# Nanobody substitutions at a site on Paenibacillus serine hydroxymethyltransferase

Target, serine hydroxymethyltransferase from Paenibacillus: MIVREQPEGFVLIRQHDHAKLSGQIAEHLLPEWMPTGSDREAAVLAITQHDRGWRYLDENPLWDSASSSPFSFINYPLKPKLSSYRAGLDEAEEMDPYAGLLCSKHYASFQQIRYAEEPEAARFYKEELLRQERIQSQLSGLDASRVERHFNLLKLCDSLSLYVCLNEPGVSEDEEHPWYREGIETEIAGLKHLQARWVDEGCVAVSLPLFRSEFTGSITLKRVSRQAIEEKGLGAAYDMAPEITQDVIFRNK

Starting nanobody (VHH): EVQLLESGGGEVQPGGSLRLSCAASGFTLSKANISWYRQAPGKQREWVSTILFDGVKLYAESVKGRFTISRDNAKNTLYLQMSSLRAEDTAVYYCAKRRGFSMYASLDESDYDYWGQGTLVTVKP

A model of the two together, with the target as the first chain:
Amino acid sequence: MIVREQPEGFVLIRQHDHAKLSGQIAEHLLPEWMPTGSDREAAVLAITQHDRGWRYLDENPLWDSASSSPFSFINYPLKPKLSSYRAGLDEAEEMDPYAGLLCSKHYASFQQIRYAEEPEAARFYKEELLRQERIQSQLSGLDASRVERHFNLLKLCDSLSLYVCLNEPGVSEDEEHPWYREGIETEIAGLKHLQARWVDEGCVAVSLPLFRSEFTGSITLKRVSRQAIEEKGLGAAYDMAPEITQDVIFRNK
Amino acid sequence: EVQLLESGGGEVQPGGSLRLSCAASGFTLSKANISWYRQAPGKQREWVSTILFDGVKLYAESVKGRFTISRDNAKNTLYLQMSSLRAEDTAVYYCAKRRGFSMYASLDESDYDYWGQGTLVTVKP
Repeated sequence: MIVREQPEGFVLIRQHDHAKLSGQIAEHLLPEWMPTGSDREAAVLAITQHDRGWRYLDENPLWDSASSSPFSFINYPLKPKLSSYRAGLDEAEEMDPYAGLLCSKHYASFQQIRYAEEPEAARFYKEELLRQERIQSQLSGLDASRVERHFNLLKLCDSLSLYVCLNEPGVSEDEEHPWYREGIETEIAGLKHLQARWVDEGCVAVSLPLFRSEFTGSITLKRVSRQAIEEKGLGAAYDMAPEITQDVIFRNK
Repeated sequence: EVQLLESGGGEVQPGGSLRLSCAASGFTLSKANISWYRQAPGKQREWVSTILFDGVKLYAESVKGRFTISRDNAKNTLYLQMSSLRAEDTAVYYCAKRRGFSMYASLDESDYDYWGQGTLVTVKP
């Protein structure tokens, strides 16, 4: 769950809905970033499905008494999180082995997975390296440079979607989520960072010509009041909250 | 201006302990990702440990269970507690500030915009 705190409650965004926004971003990339070819659809599928393992956890959000907020994807308990990661990666691989490869590389690349102290997370890292080797041996004619490009595009689309989800629409640069105040990390075109900003409450501009033209992406979210959580508990308050669609225009500069 | 000053290096016997300090100025440690790197004679600089701005601690495989990264936000100071020291831990140790946050495993030194002068740790044979 992506969690934004507000004075009266929380904005809650399902990880899978964030991943769908990542896929919408990927669909609008210029061919110079996302090359045409038979593997393009599998790469877009990987980007769209990369957080599908969260679906079951986000249906039953947990309260963190230490922070007086719902657990976010950042601080979620490790064991159930890793269990859901494995299930989501299995499902992505079943949809398309190449999408499974890209999603596995994505999760294995997280600092907290790659360099984990916890034995369970360290085992997850090693298991995912074995998954990648298995898929690579099953797929003939893989081009390592195209795999790396698609992997880097997954990271870019994920980060740009999280930039939208972790910030209040129209946030000023001084109040941006700390992850993105110095730009979005990227390995595209030899750049280390992409700059993104909210131009207004409905529009995000990027510092590179990523898109052929501006487009509208959409994301589903819920607003849950602290009062409703106190009266019903987080689970019931979340279930009963109406779904809201937020539209975001993405544009070049 | 951002400045990083390492201290606490010295000579130790194998199995000994040292605590390194990195005094930071010009930025708030609790809002940054800060790392320890080391460079042994004749080798490339290698990543040792990172503390993320949210307090998550990361370690290289070679130092897990022996080294502990920490910070004191009131003193704006980063620490590396080293124990069970080995000859292979002999190096100049640097603290470095990352230019931003990344959730991905990056060891690219070009992502670090500020480096200390280093402090020498020597583990005697």

The site combined helical target residues, including Ser109, Gln111, Gln112, Tyr115 and Asp158, with loops carrying Phe110, Trp179, Glu182, Glu185 and His193. The binder met this mixed aromatic and polar surface mainly through CDR2 and CDR3. Numbering is sequential along each chain and follows no antibody scheme.

All structures and outcomes here were computed, with no binding measured. Each design was built on the best one up to that point, called the parent, and compared with it. Substitutions always refer to the binder.

## Ser110Asp

Ser110, in CDR3, hydrogen-bonded to target Lys192. Replacing it with aspartate was predicted to be neutral, and the parent stayed. Although a carboxylate could in principle pair with lysine, Asp110 held no consistent target contact, suggesting that the original bond was worth little.

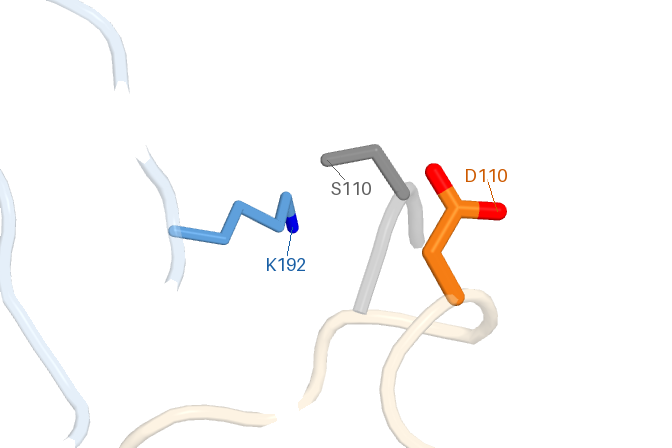
Ser110Asp beside target Lys192, with the old side chain in gray, the new one in orange and the target in blue. In every panel, a dashed line is a polar contact in that particular model; the text goes by what most predictions agree on, which may be fewer bonds.

## Arg98Leu + Asp111Gly

In CDR3, Arg98 formed a salt bridge with target Glu185, while Asp111 put a negative charge near the same glutamate. This design came out far behind in the prediction. The binder could not be placed reliably, so there were no new contacts to interpret. Losing the salt bridge may have outweighed any relief of repulsion, but the substitutions were not separated.

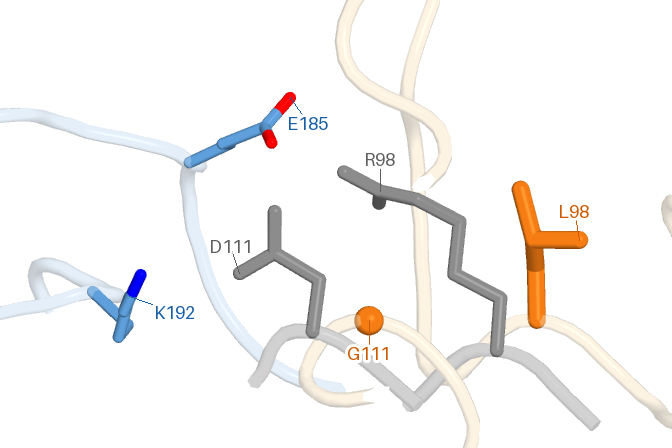
Arg98Leu + Asp111Gly with target Glu185 and Lys192.

## Val56Ala

Val56 of CDR2 rested against target Gln112. Trimming it to alanine was predicted to be beneficial, and this design became the parent.

Ala56 only grazed Gln112, but contacts shifted elsewhere. Binder Lys31 reached target Pro178 and made a backbone hydrogen bond to Trp179, and binder Leu52 met target Gln111. Binder Asp111 no longer crowded target Glu185, although a salt bridge from binder Asp108 to target Lys192 was lost. The smaller side chain probably let the nanobody settle differently.

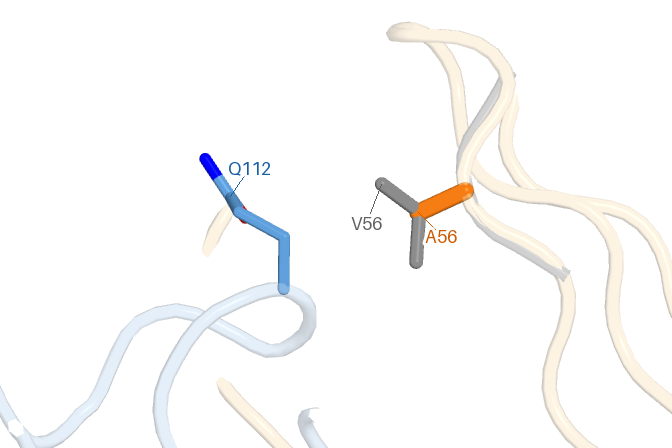
Val56Ala near target Gln112, with the old binder superimposed on the new pose.

## Asp54Thr + Met103Ala

Asp54 of CDR2 touched target Gln112. Met103 of CDR3 lay against target Phe110 and shared a backbone hydrogen bond with Gln111. Changing both was predicted to destabilize the complex severely.

Thr54 gained a hydrogen bond to target Gln112, and Ala103 kept the backbone bond, but the packing against Phe110 disappeared. Lost hydrophobic contact is a plausible cause, though a cost from Thr54 cannot be excluded.

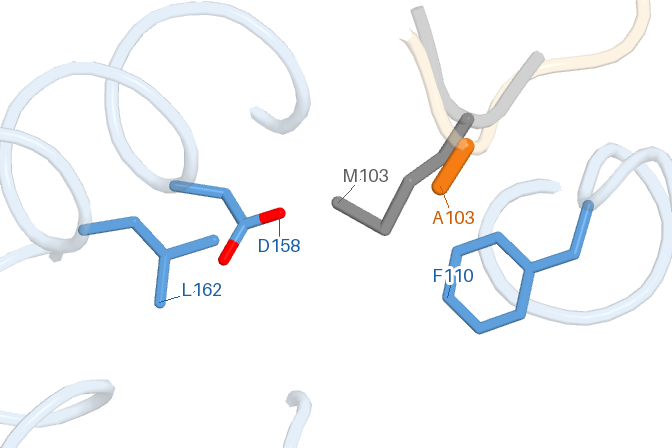
Met103Ala with target Phe110, Asp158 and Leu162.

## Asp111Gln

In the parent, binder Asp111 only brushed target Lys192. The glutamine variant came out behind in the prediction. It formed a hydrogen bond to target Glu187, but binder Lys31 lost its bond to target Trp179, and framework Lys64 lost a salt bridge to target Glu117. The local gain apparently did not cover the distant losses.

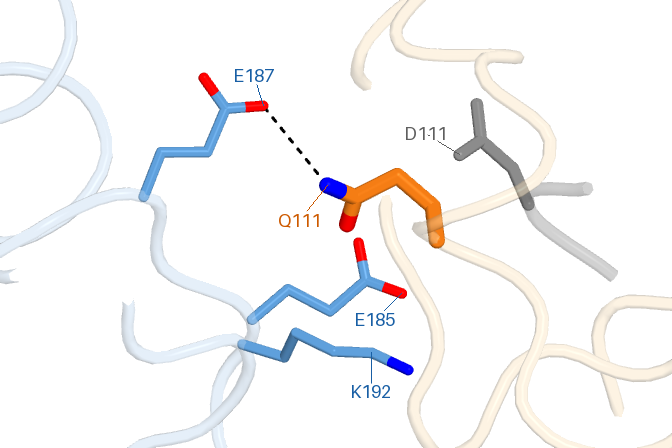
Asp111Gln with target Glu185, Glu187 and Lys192.

## Phe53Arg + Arg98Tyr

Phe53 of CDR2 sat against target Ile74, Gln112 and Trp179, while binder Arg98 still paired with target Glu185. Together the substitutions were predicted to be strongly deleterious, and no dependable binding pose emerged. Either a charge in the largely hydrophobic patch or the missing salt bridge could have been responsible. Both designs that replaced Arg98 ended this way, but neither changed it alone.

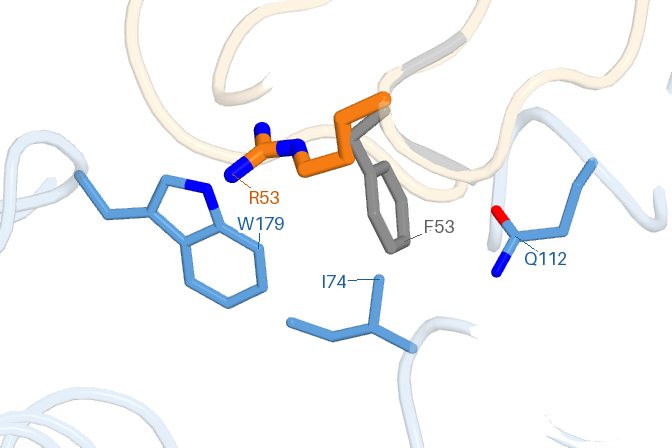
Phe53Arg with target Ile74, Gln112 and Trp179, the variant overlaid on the parent's pose.

## Ser106Tyr + Asp111Glu

Both CDR3 residues made only glancing contacts, Ser106 with target Gln111 and Tyr115, and Asp111 with target Lys192. The design finished level with the parent in the prediction and was not kept. Tyr106 leaned on target Glu185 and hydrogen-bonded to it, while binder Glu111 remained peripheral. The contacts do not explain why the added bond brought no benefit.

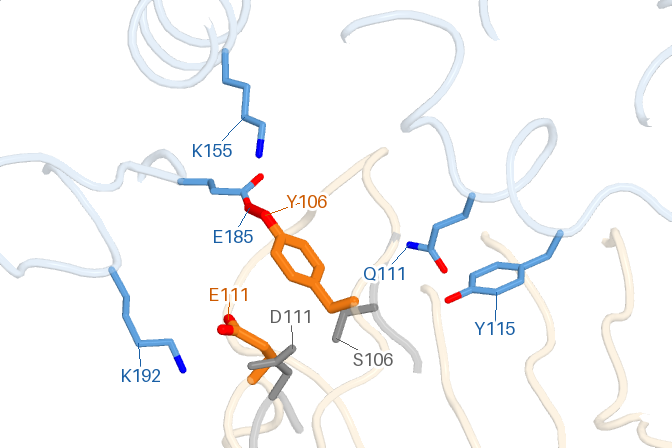
Ser106Tyr + Asp111Glu with target Gln111, Tyr115, Lys155, Glu185 and Lys192.

## Met103Arg + Leu107Val

These CDR3 side chains each covered a target ring, Met103 on Phe110 and Leu107 on Tyr115. The pair of substitutions was predicted to be neutral, leaving the parent in place.

Arg103 retained methionine's contacts, reached target Leu162 and Trp179, and formed a salt bridge with Asp158. Its long aliphatic stem evidently could supply packing that alanine could not. Val107 nearly lost touch with target Tyr115, so a gain and a loss may have cancelled.

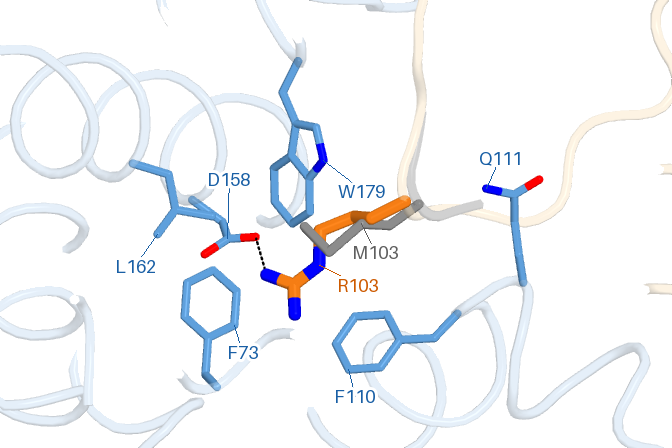
Met103Arg among target Phe110, Gln111, Asp158, Leu162 and Trp179.

## Tyr104Glu

Tyr104 of CDR3 nestled among target His106, Ser109, Phe110 and Lys155, with a backbone hydrogen bond to Gln111. Glutamate made little difference to the prediction and was not carried forward. Glu104 kept only the contacts with target Ser109 and Lys155. A negative charge near that lysine might have compensated for the missing ring, although no salt bridge appeared.

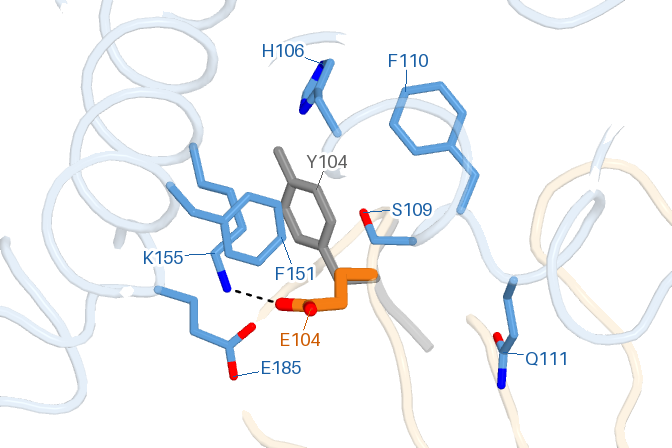
Tyr104Glu with target His106, Ser109, Phe110, Gln111 and Lys155.

## Arg99Lys

Arg99 of CDR3 lay against target Glu182 and His193, hydrogen-bonding to the backbone of the former and using its own backbone to bond to the latter. Lysine came out far behind in the prediction.

Lys99 still touched target Glu182, but the hydrogen bonds and the His193 contact were gone, as was the hold of binder Lys31 on target Pro178 and Trp179. Since the charge was unchanged, the likely problem was an uncompensated loss of contact with these target loops.

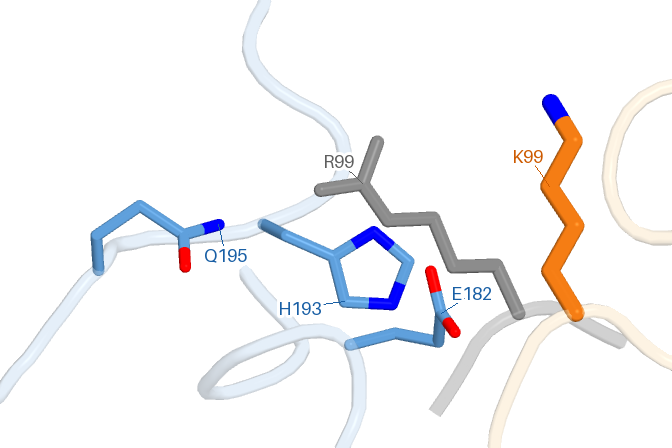
Arg99Lys with target Glu182, His193 and Gln195.

## Lys97His

Lys97, at the base of CDR3, made light contact with target Glu182. Histidine there was predicted to destabilize the complex greatly. His97 had no persistent target contact, and binder Arg99 lost its bond to the Glu182 backbone. Lysine may have helped position CDR3 or complemented the acidic surface, roles that its small direct contact would understate.

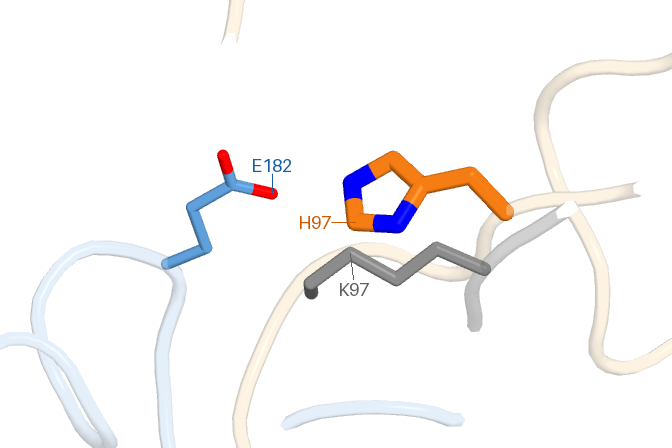
Lys97His near target Glu182.

## Phe53Tyr + Asp108Gly

Binder Phe53 contacted target Ile74, Gln112 and Trp179, whereas Asp108 in CDR3 had no regular partner on the target. This design came out ahead in the prediction and became the parent.

Tyr53 stayed against target Ile74 and Trp179 and added a hydrogen bond to Gln112, as did neighboring binder Asp54. Gly108 made no lasting contact. Keeping the ring while adding a hydroxyl plausibly suited this partly polar patch, but glycine could also have helped by removing a charge or freeing the loop.

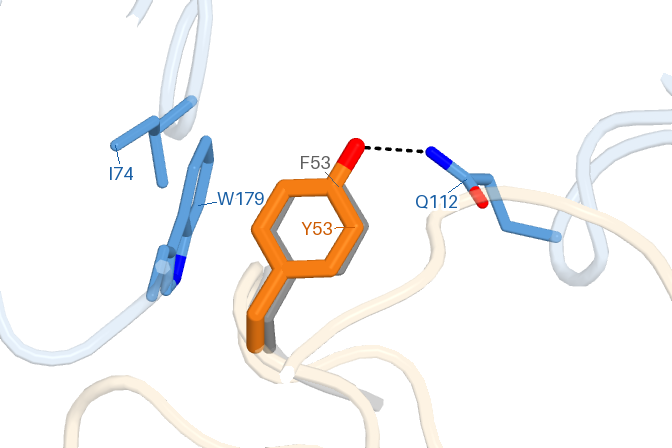
Phe53Tyr with target Ile74, Gln112 and Trp179.

## Met103Arg + Leu107Phe

In the new parent, binder Met103 and Leu107 still rested on target Phe110 and Tyr115, respectively. This combination was predicted to be deleterious.

Arg103 again paired with target Asp158, and Phe107 touched target Gln111 and Tyr115. However, binder Lys31 let go of target Pro178 and Trp179, and binder Leu52 left target Gln112. The extra bulk may have shifted the binder, but similar losses accompanied the neutral Met103Arg + Leu107Val, so the contacts do not settle the cause.

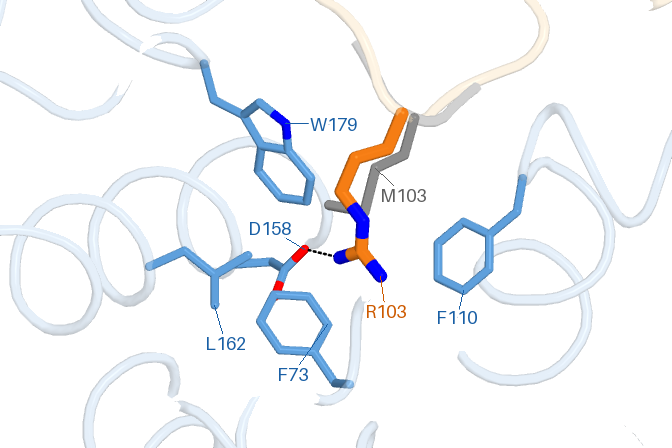
Met103Arg with target Phe73, Phe110, Asp158, Leu162 and Trp179.

## Arg99Glu + Gly100Val

Binder Arg99 contacted target Glu182 and His193, and its CDR3 neighbor Gly100 made a backbone hydrogen bond to Glu182. Replacing both was predicted to stabilize the complex, and the design took over as parent.

Glu99 only skimmed the target, while Val100 fitted against target Gly183, Ile184, Glu185 and His193. Binder Asn33 also gained a hydrogen bond to target Gln111. Valine probably supplied a replacement grip on these loops, which the Arg99Lys design had lacked. Neither substitution was tried alone, so this did not establish a preference for glutamate at position 99.

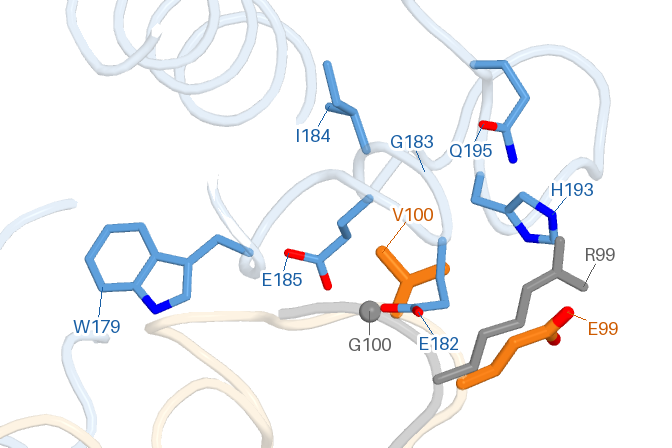
Arg99Glu + Gly100Val with target Glu182, Gly183, Ile184, Glu185 and His193.

## Ser106Val + Asp113Gln

In CDR3, Ser106 lightly touched target Arg114 and Tyr115, and Asp113 grazed target Lys192. The prediction put this design behind the parent.

Val106 remained marginal, and Gln113 found no stable partner. Binder Tyr104 and Ala105 gained backbone hydrogen bonds, but binder Met103 lost target Phe110 and binder Asn33 lost target Gln111. The cost may therefore have come indirectly, through a change in how CDR3 sat.

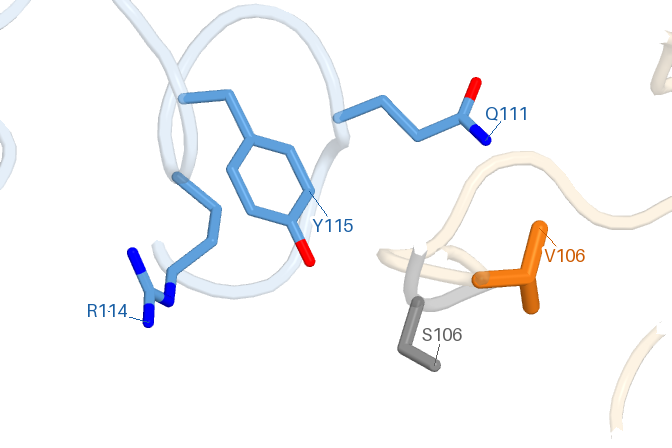
Ser106Val with target Gln111, Arg114 and Tyr115.

## The best design and what the predictions favored

The best design carried Phe53Tyr + Val56Ala + Arg99Glu + Gly100Val + Asp108Gly. It came out far ahead of the start in the prediction, with a confidently modelled interface.

Final sequence: EVQLLESGGGEVQPGGSLRLSCAASGFTLSKANISWYRQAPGKQREWVSTILYDGAKLYAESVKGRFTISRDNAKNTLYLQMSSLRAEDTAVYYCAKREVFSMYASLGESDYDYWGQGTLVTVKP

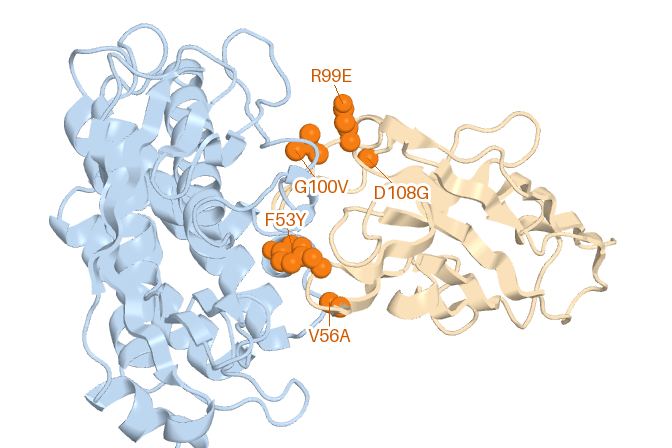
The final complex, with the target in pale blue, the binder in pale orange and side chains that differ from the start as orange spheres.

In CDR2, the predictions favored a small residue at binder position 56 and an aromatic ring at 53 against target Trp179, with tyrosine also bonding to Gln112. In CDR3, they favored designs with Arg98 paired to target Glu185, a long side chain at 103 over target Phe110, and leucine at 107 on target Tyr115. The target loops around Glu182 and His193 appeared to need a firm contact, from either binder Arg99 or, better, Val100 alongside Glu99. Binder Tyr104 made broad contact but tolerated glutamate. Binder Lys31 near target Pro178, and framework Lys64 paired with target Glu117, supported the interface.

The predictions argued against Lys97His, Arg99Lys and Asp111Gln individually, and against combinations that removed Arg98 or cut Met103 down to alanine. Added hydrogen bonds or salt bridges often brought no predicted gain, so each new contact is best weighed against what the rest of the interface gives up.